The target was the bacterial CRISPR-associated endoribonuclease Cas2.

Target sequence: MLVIVCYDVNTETREGRRRLRRVAKLCEATGQRVQKSVFECQIDLAQLETLERKLRAEIEETQDCLRIYRLPDTRGAEVREYGHFKAVDFEGPLVL

Starting nanobody sequence: EVQLLESGGGEVQPGGSLRLSCAASGFTISDYALSWYRQAPGKQREWVSTIFTLGSTYYAESVKGRFTISRDNAKNTLYLQMSSLRAEDTAVYYCAAYKVDPETMELSLYWGQGTLVTVKP

Modelled complex:
Amino acid sequence: MLVIVCYDVNTETREGRRRLRRVAKLCEATGQRVQKSVFECQIDLAQLETLERKLRAEIEETQDCLRIYRLPDTRGAEVREYGHFKAVDFEGPLVL
Amino acid sequence: EVQLLESGGGEVQPGGSLRLSCAASGFTISDYALSWYRQAPGKQREWVSTIFTLGSTYYAESVKGRFTISRDNAKNTLYLQMSSLRAEDTAVYYCAAYKVDPETMELSLYWGQGTLVTVKP
């Protein structure tokens, strides 16, 4: 399945910059960077669950954002969101 | 007035070839990842192939070595070259275009209407 991983890690601190490096390394090991903080991964469900668990362990949910889109067999995308979001409504899958 | 329009579907014998096209209008494809999906009667839509903005390509295992995805940004068009077609490739084929806004992390996703490919038994 096609999975899109998006993140915004707070890099105001040295710890935050370390988290960003670790998050990027996990994504690079699993998929291909298509934008600065966006990766596209062709993986199965077990690989997705492993990636999600590792990413959640690396982020600080009070400071960072993690969003995972799953493009399943339907016309919509499933969305999983972790962390703090500022301005935009990211509810549910996108459907055309 | 955004639109993706597939064409090139039809009937073909087993082992035959088809080239599908997906023409975009109302937006330019250069910043979008582009994918083909297919849906056989009574089944869920499944992913077939993706080509990314920098040209990297990925394929479902069931089509590897038989299908080739490509893009022509100047013609605003996505292609799928299908060869060695089998009965199980019979489906409606859909193109999709997507990108993520770098500031909002919002997914923009557009779908085509589909083109029917029938591989005769």

All structures and effects described here were predicted by a model, and none was measured in an experiment.

The first variant put arginine in place of Phe52 in the nanobody's CDR2 and aspartate in place of Met105 in CDR3 (numbered sequentially along the chain). It was predicted to bind far worse than the starting design. Phe52 had rested against target Val34 and Glu40, and Met105 against target Cys6, Tyr7, Cys65, Arg67 and Phe85. No reliable complex emerged, possibly because charged groups are poor substitutes for such nonpolar packing.

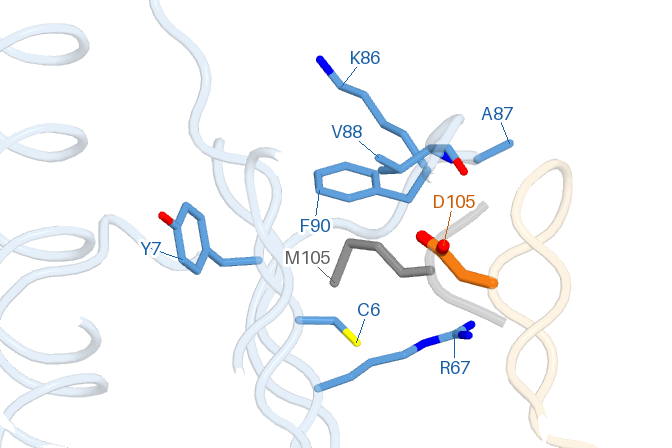
Aspartate in place of Met105, with the old side chain gray, the new one orange and target residues, including Cys6, Tyr7 and Arg67, blue. Dashes in these pictures mark polar contacts in a single prediction; a bond that most other predictions lack is treated as absent in the text.

With phenylalanine in place of both Tyr98 and Leu107 in CDR3, the next variant ranked lower. The first edit removed the hydroxyl available for Tyr98's hydrogen bond to target Glu40, and the second put a rigid ring where leucine had met target Tyr69 and Leu94. The new contacts could not be modelled with confidence.

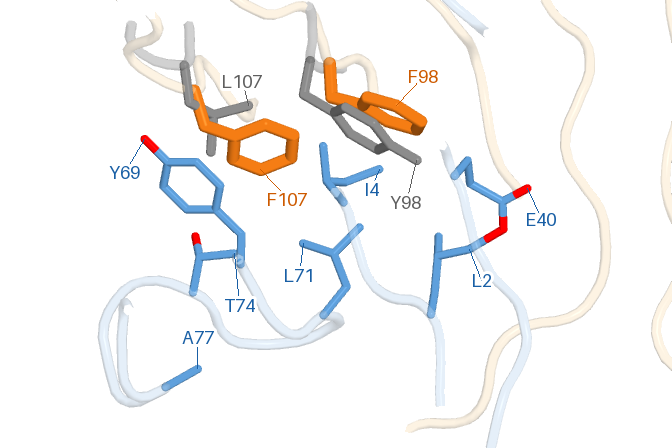
Phenylalanine in place of Tyr98 and Leu107, shown with target Ile4, Glu40 and Tyr69.

Asparagine in place of Phe52 and glutamine in place of CDR3's Val100 were predicted to weaken binding greatly. Val100 had lain against Cys6 and Val38 on the target's strands. Both edits swapped hydrophobic side chains for amides, which are costly to bury without hydrogen-bond partners, and this may be why the nanobody found no convincing placement.

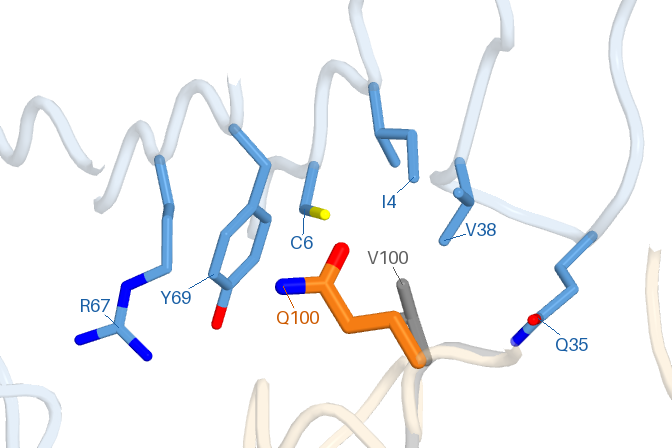
Glutamine in place of Val100, overlaid on the earlier pose beside target Cys6, Gln35 and Val38.

A variant with leucine in place of Tyr98 and tryptophan in place of Leu107 was inferior by the score. Tyr98 had covered target Leu2 and Ile4. The variant's pose was uncertain, but tryptophan may have been too bulky for the space beside target Tyr69.

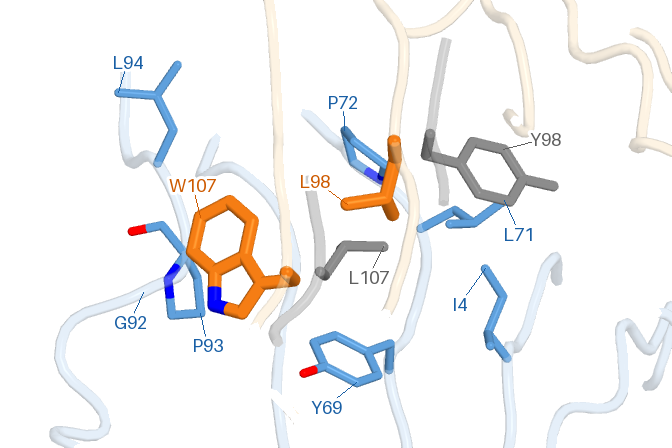
Leucine in place of Tyr98 and tryptophan in place of Leu107, with target Ile4, Tyr69 and Leu71.

Arginine in place of both Thr53 in CDR2 and Lys99 in CDR3 was predicted to strengthen binding, and this variant became the parent sequence for further edits. Thr53 had only grazed target Val34, whereas Arg53 lay along Val34 and Gln35 and made a backbone hydrogen bond to target Glu40. Arg99, like the lysine, hardly reached target Gln35, so the contacts pointed to position 53, although the edits were not separated. Elsewhere, binder Tyr37 gained a hydrogen bond to the backbone of target Pro72, and binder Phe52 traded target Val34 for Leu2 and Cys41.

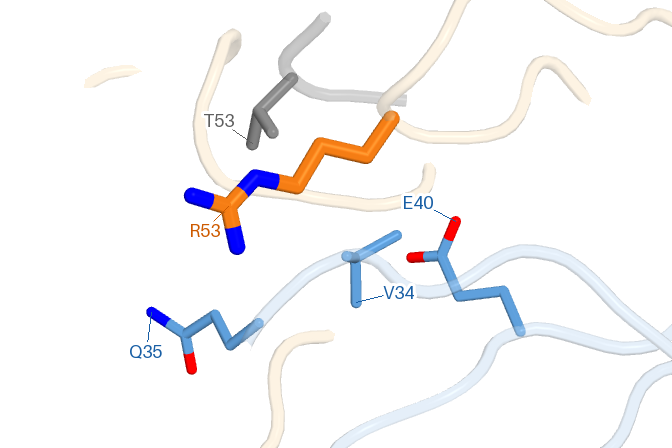
Arginine in place of Thr53, beside target Val34, Gln35 and Glu40.

Histidine in place of Arg53, with methionine in place of Leu107, ranked lower than the new parent sequence. His53 hydrogen-bonded to the backbone of target Val34 but gave up arginine's packing and its bond to target Glu40. Met107 kept leucine's contacts with target Tyr69 and also reached Leu71. The cost may therefore have arisen around CDR2, where binder Phe52 also lost touch with target Cys41 and Gln42.

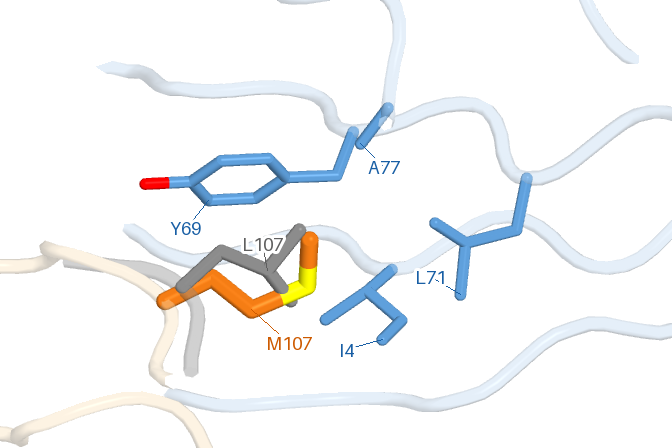
Methionine in place of Leu107, near target Tyr69 and Leu71.

The variant carrying phenylalanine in place of CDR2's Tyr58 and tryptophan in place of Val100 was predicted to bind far worse. In the parent sequence, Tyr58 leaned on target Gln42 and Val100 fitted among target Ile4, Cys6 and Tyr69. No dependable pose remained. An indole in a valine-sized space seemed the likelier cause, though the lost hydroxyl could have contributed.

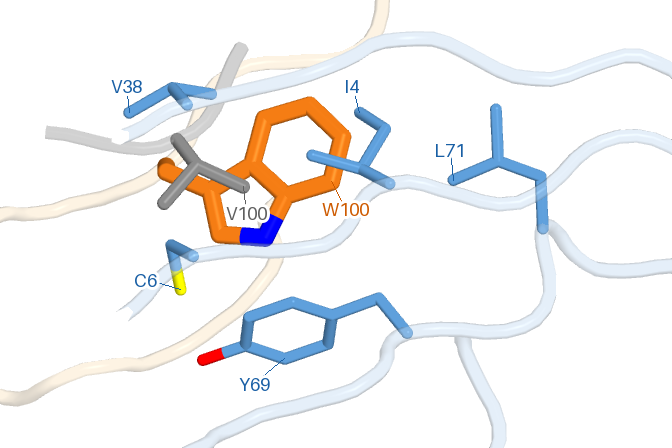
Tryptophan in place of Val100, overlaid on the earlier pose among target Ile4, Cys6 and Tyr69.

Serine in place of Arg53 and proline in place of Leu107 gave a variant far inferior by the score. Leu107 had made a backbone hydrogen bond to target Tyr69, an arrangement that proline, with its constrained ring and missing amide hydrogen, could disrupt. Serine also lacked arginine's reach along target Val34 and Gln35. The modelled complex was too uncertain to confirm either explanation.

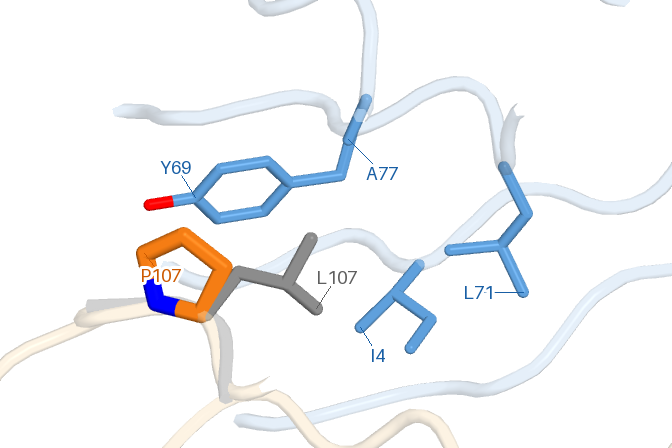
Proline in place of Leu107, superimposed on the earlier pose near target Tyr69 and Leu71.

Binding was predicted to weaken sharply with serine in place of CDR2's Thr50 and lysine in place of Leu107. Thr50 had made only glancing contact with target Leu2, and serine offered still less nonpolar surface. Lysine brought a charge to the largely hydrophobic patch around target Tyr69, which may help explain why the nanobody could not be placed reliably.

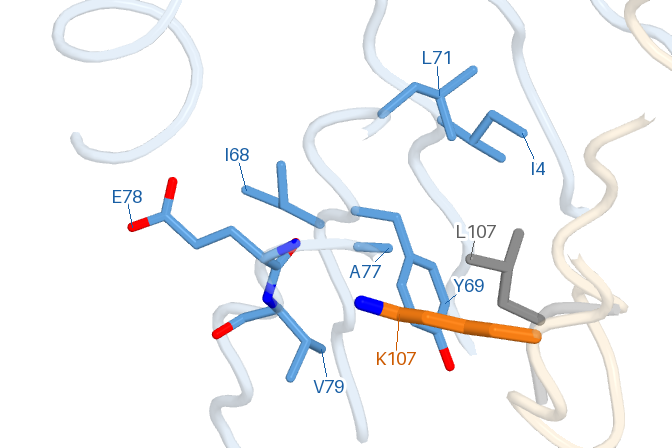
Lysine in place of Leu107, overlaid on the earlier pose with target Ile4, Tyr69 and Leu71.

Next came proline in place of Tyr98 and isoleucine in place of Leu107, which ranked far lower. In this parent sequence, Tyr98 sat against target Leu71 and Pro72. Both replacements restrict the backbone, proline by its ring and isoleucine by branching near the main chain, so CDR3 may have changed shape. No trustworthy pose was available to check this.

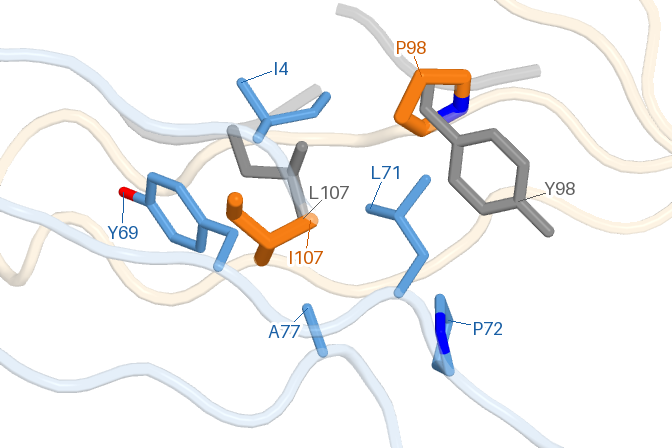
Proline in place of Tyr98 and isoleucine in place of Leu107, laid onto the earlier pose with target Tyr69, Leu71 and Pro72.

With alanine in place of Tyr58 and phenylalanine in place of Leu107, the nanobody was predicted to bind much worse. Alanine removed the ring that had met target Gln42, while phenylalanine may have fitted poorly against target Tyr69. As in the earlier variant containing Phe107, the binding mode was unresolved.

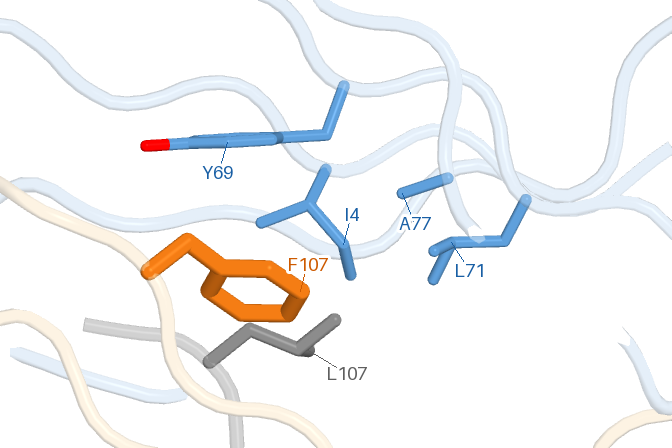
Phenylalanine in place of Leu107, beside target Ile4, Tyr69 and Leu71.

Alanine in place of Ser56 in CDR2, paired with arginine in place of Pro102 in CDR3, was inferior by the score. Ala56 lost serine's hydrogen bond to target Gln32, and Arg102 touched target Leu94 where proline had met Gln35. Binder Val100 gained a backbone hydrogen bond to target Gln35, but apparently this did not offset the losses, which included binder Tyr37's bond to target Pro72.

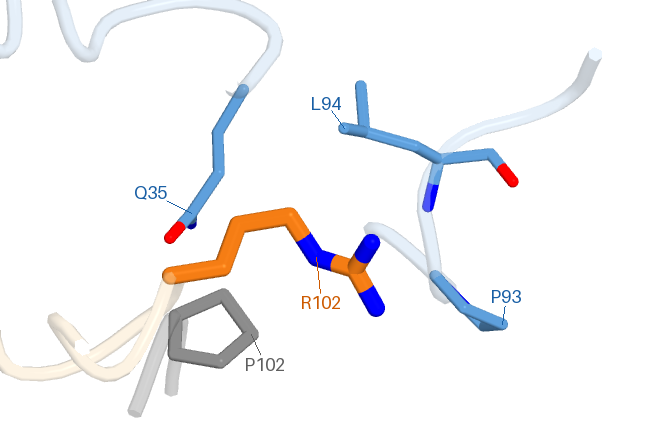
Arginine in place of Pro102, with the old binder laid onto the new pose near target Gln35, Pro93 and Leu94.

The variant with valine in place of Thr50 and alanine in place of Pro102 was predicted to bind better, and both edits joined the parent sequence. Valine, which has a methyl where threonine has a hydroxyl, turned a marginal contact with target Leu2 into hydrophobic packing. Ala102 stayed against target Gln35 and added a backbone hydrogen bond to it, plausibly through the amide hydrogen that proline lacks. Binder Val100 also gained a backbone bond to that glutamine. Either edit, or both, could have supplied the gain.

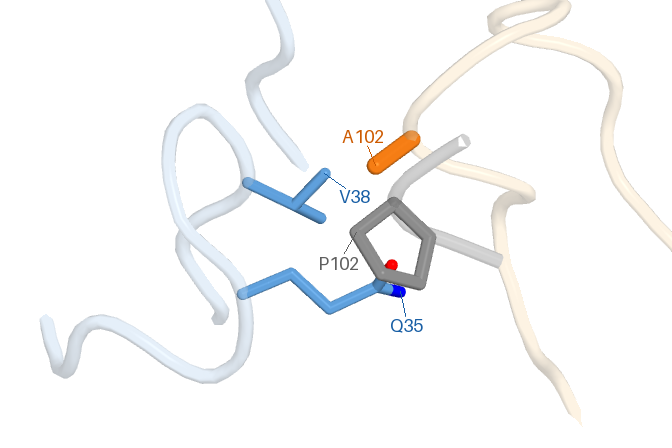
Alanine in place of Pro102, beside target Gln35 and Val38.

Valine in place of both Met105 and Leu107 ranked far lower than this parent sequence. Met105 had reached target Cys6, Tyr7, Cys65, Leu66, Arg67 and Phe85, while its backbone bonded to target Arg67 and Tyr69. Leu107 had held the same tyrosine. No credible complex formed, perhaps because valine was too short to fill these sites.

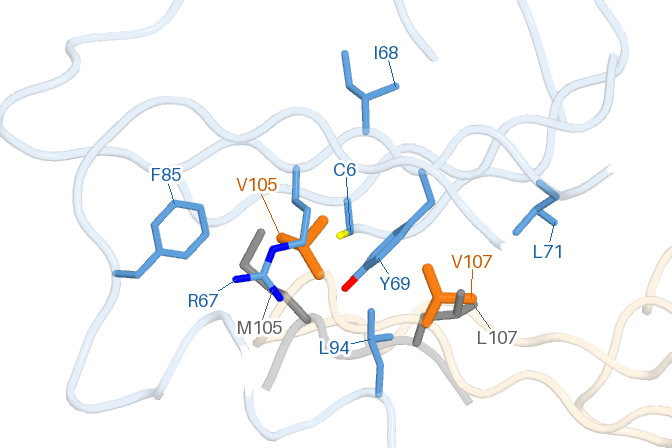
Valine in place of Met105 and Leu107, overlaid on the earlier pose with target Cys6, Arg67, Tyr69 and Phe85.

Threonine in place of Phe52 and tyrosine in place of CDR3's Leu109 were predicted to weaken binding severely. Phe52 had spanned target Leu2, Glu40, Cys41 and Gln42, a surface that a short polar side chain probably could not cover. Leu109 had merely brushed target Ala77, but with the new pose in doubt, a clash from tyrosine could not be excluded.

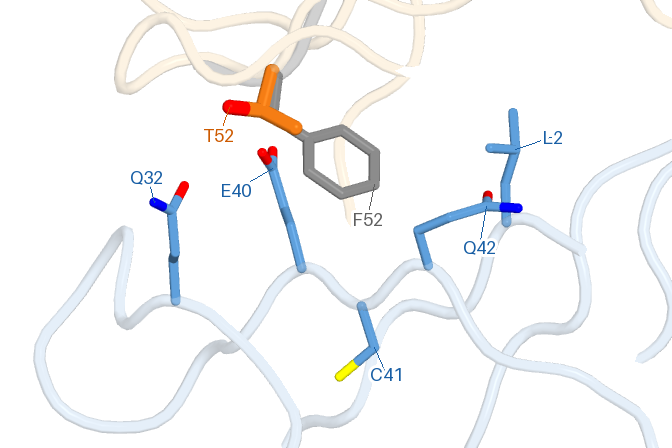
Threonine in place of Phe52, superimposed on the earlier pose near target Leu2, Glu40, Cys41 and Gln42.

A variant combining aspartate in place of Tyr98 with valine in place of Ala102 was far inferior by the score. Aspartate put a charge where the ring had met target Leu2 and Leu71, and valine may have crowded the backbone's approach to target Gln35. These inferences rested on the old contacts, since the variant had no well-defined pose.

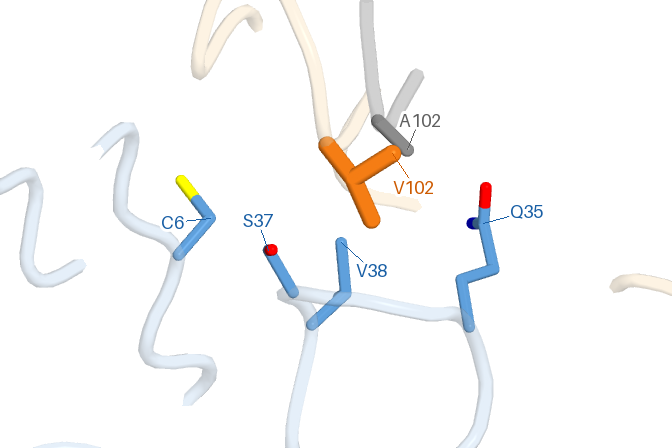
Valine in place of Ala102, overlaid on the earlier pose beside target Gln35, Ser37 and Val38.

Methionine in place of Phe52, together with alanine in place of Tyr98, ranked higher, and both edits were kept. Met52 retained target Glu40 and picked up Gln32 while leaving Leu2, Cys41 and Gln42. Ala98 still touched target Leu71 but no longer Leu2. New packing appeared elsewhere, with binder Arg45, Trp47 and Leu109 meeting target Asp73, Gln42 and Leu71, respectively. Removing the rings may have let the nanobody settle differently, since the edited residues' own contacts did not explain the gain.

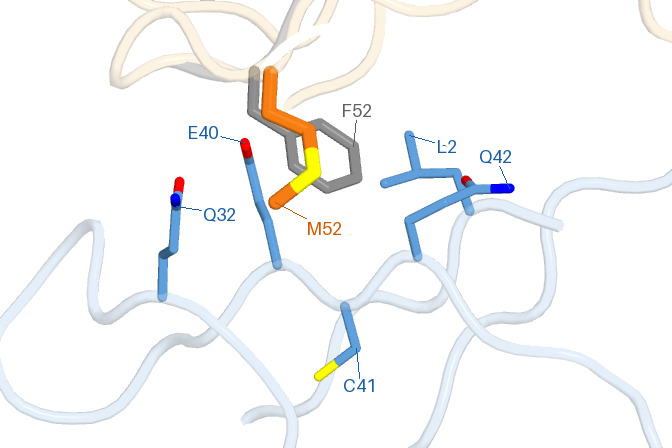
Methionine in place of Phe52, with target Leu2, Gln32, Glu40 and Gln42.

That variant was the best overall, carrying Val50, Met52, Arg53, Ala98, Arg99 and Ala102. It was predicted to bind far better than the starting design, and its interface was modelled with confidence.

Final nanobody sequence: EVQLLESGGGEVQPGGSLRLSCAASGFTISDYALSWYRQAPGKQREWVSVIMRLGSTYYAESVKGRFTISRDNAKNTLYLQMSSLRAEDTAVYYCAAARVDAETMELSLYWGQGTLVTVKP

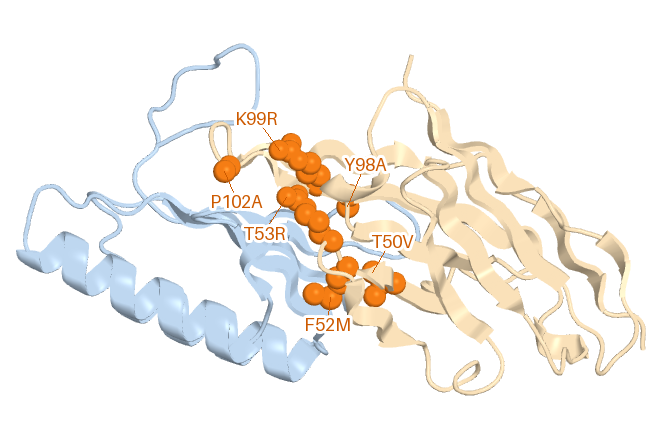
The whole final complex, with the target pale blue, the binder pale orange and the side chains that differ from the start as orange spheres.

The predictions favored a binder that laid CDR3 against the strands of Cas2, combining backbone hydrogen bonds with well-fitted aliphatic side chains. Binder Val100 covered target Ile4, Cys6 and Tyr69, binder Met105 reached the site around target Cys6, Cys65 and Arg67, and binder Leu107 held target Tyr69. Small alanines suited binder positions 98 and 102, beside target Leu71 and Gln35. In CDR2, the preferred set was nonpolar Val50 and Met52, a long Arg53 beside target Val34 and Glu40, a hydrogen-bonding Ser56 at target Gln32, and an aromatic Tyr58 on target Gln42. The binder's framework added packing from Tyr37, Arg45 and Trp47.

Because edits always came in pairs, these preferences remained inferences for any single position. Within that limit, the predictions argued against polar or charged residues at binder position 52, shorter ones at 53 and 105, larger ones at 100, aspartate or proline at 98, and anything bulkier than alanine at 102. They also favored leaving binder Leu107 alone, as every variant that replaced it ranked lower.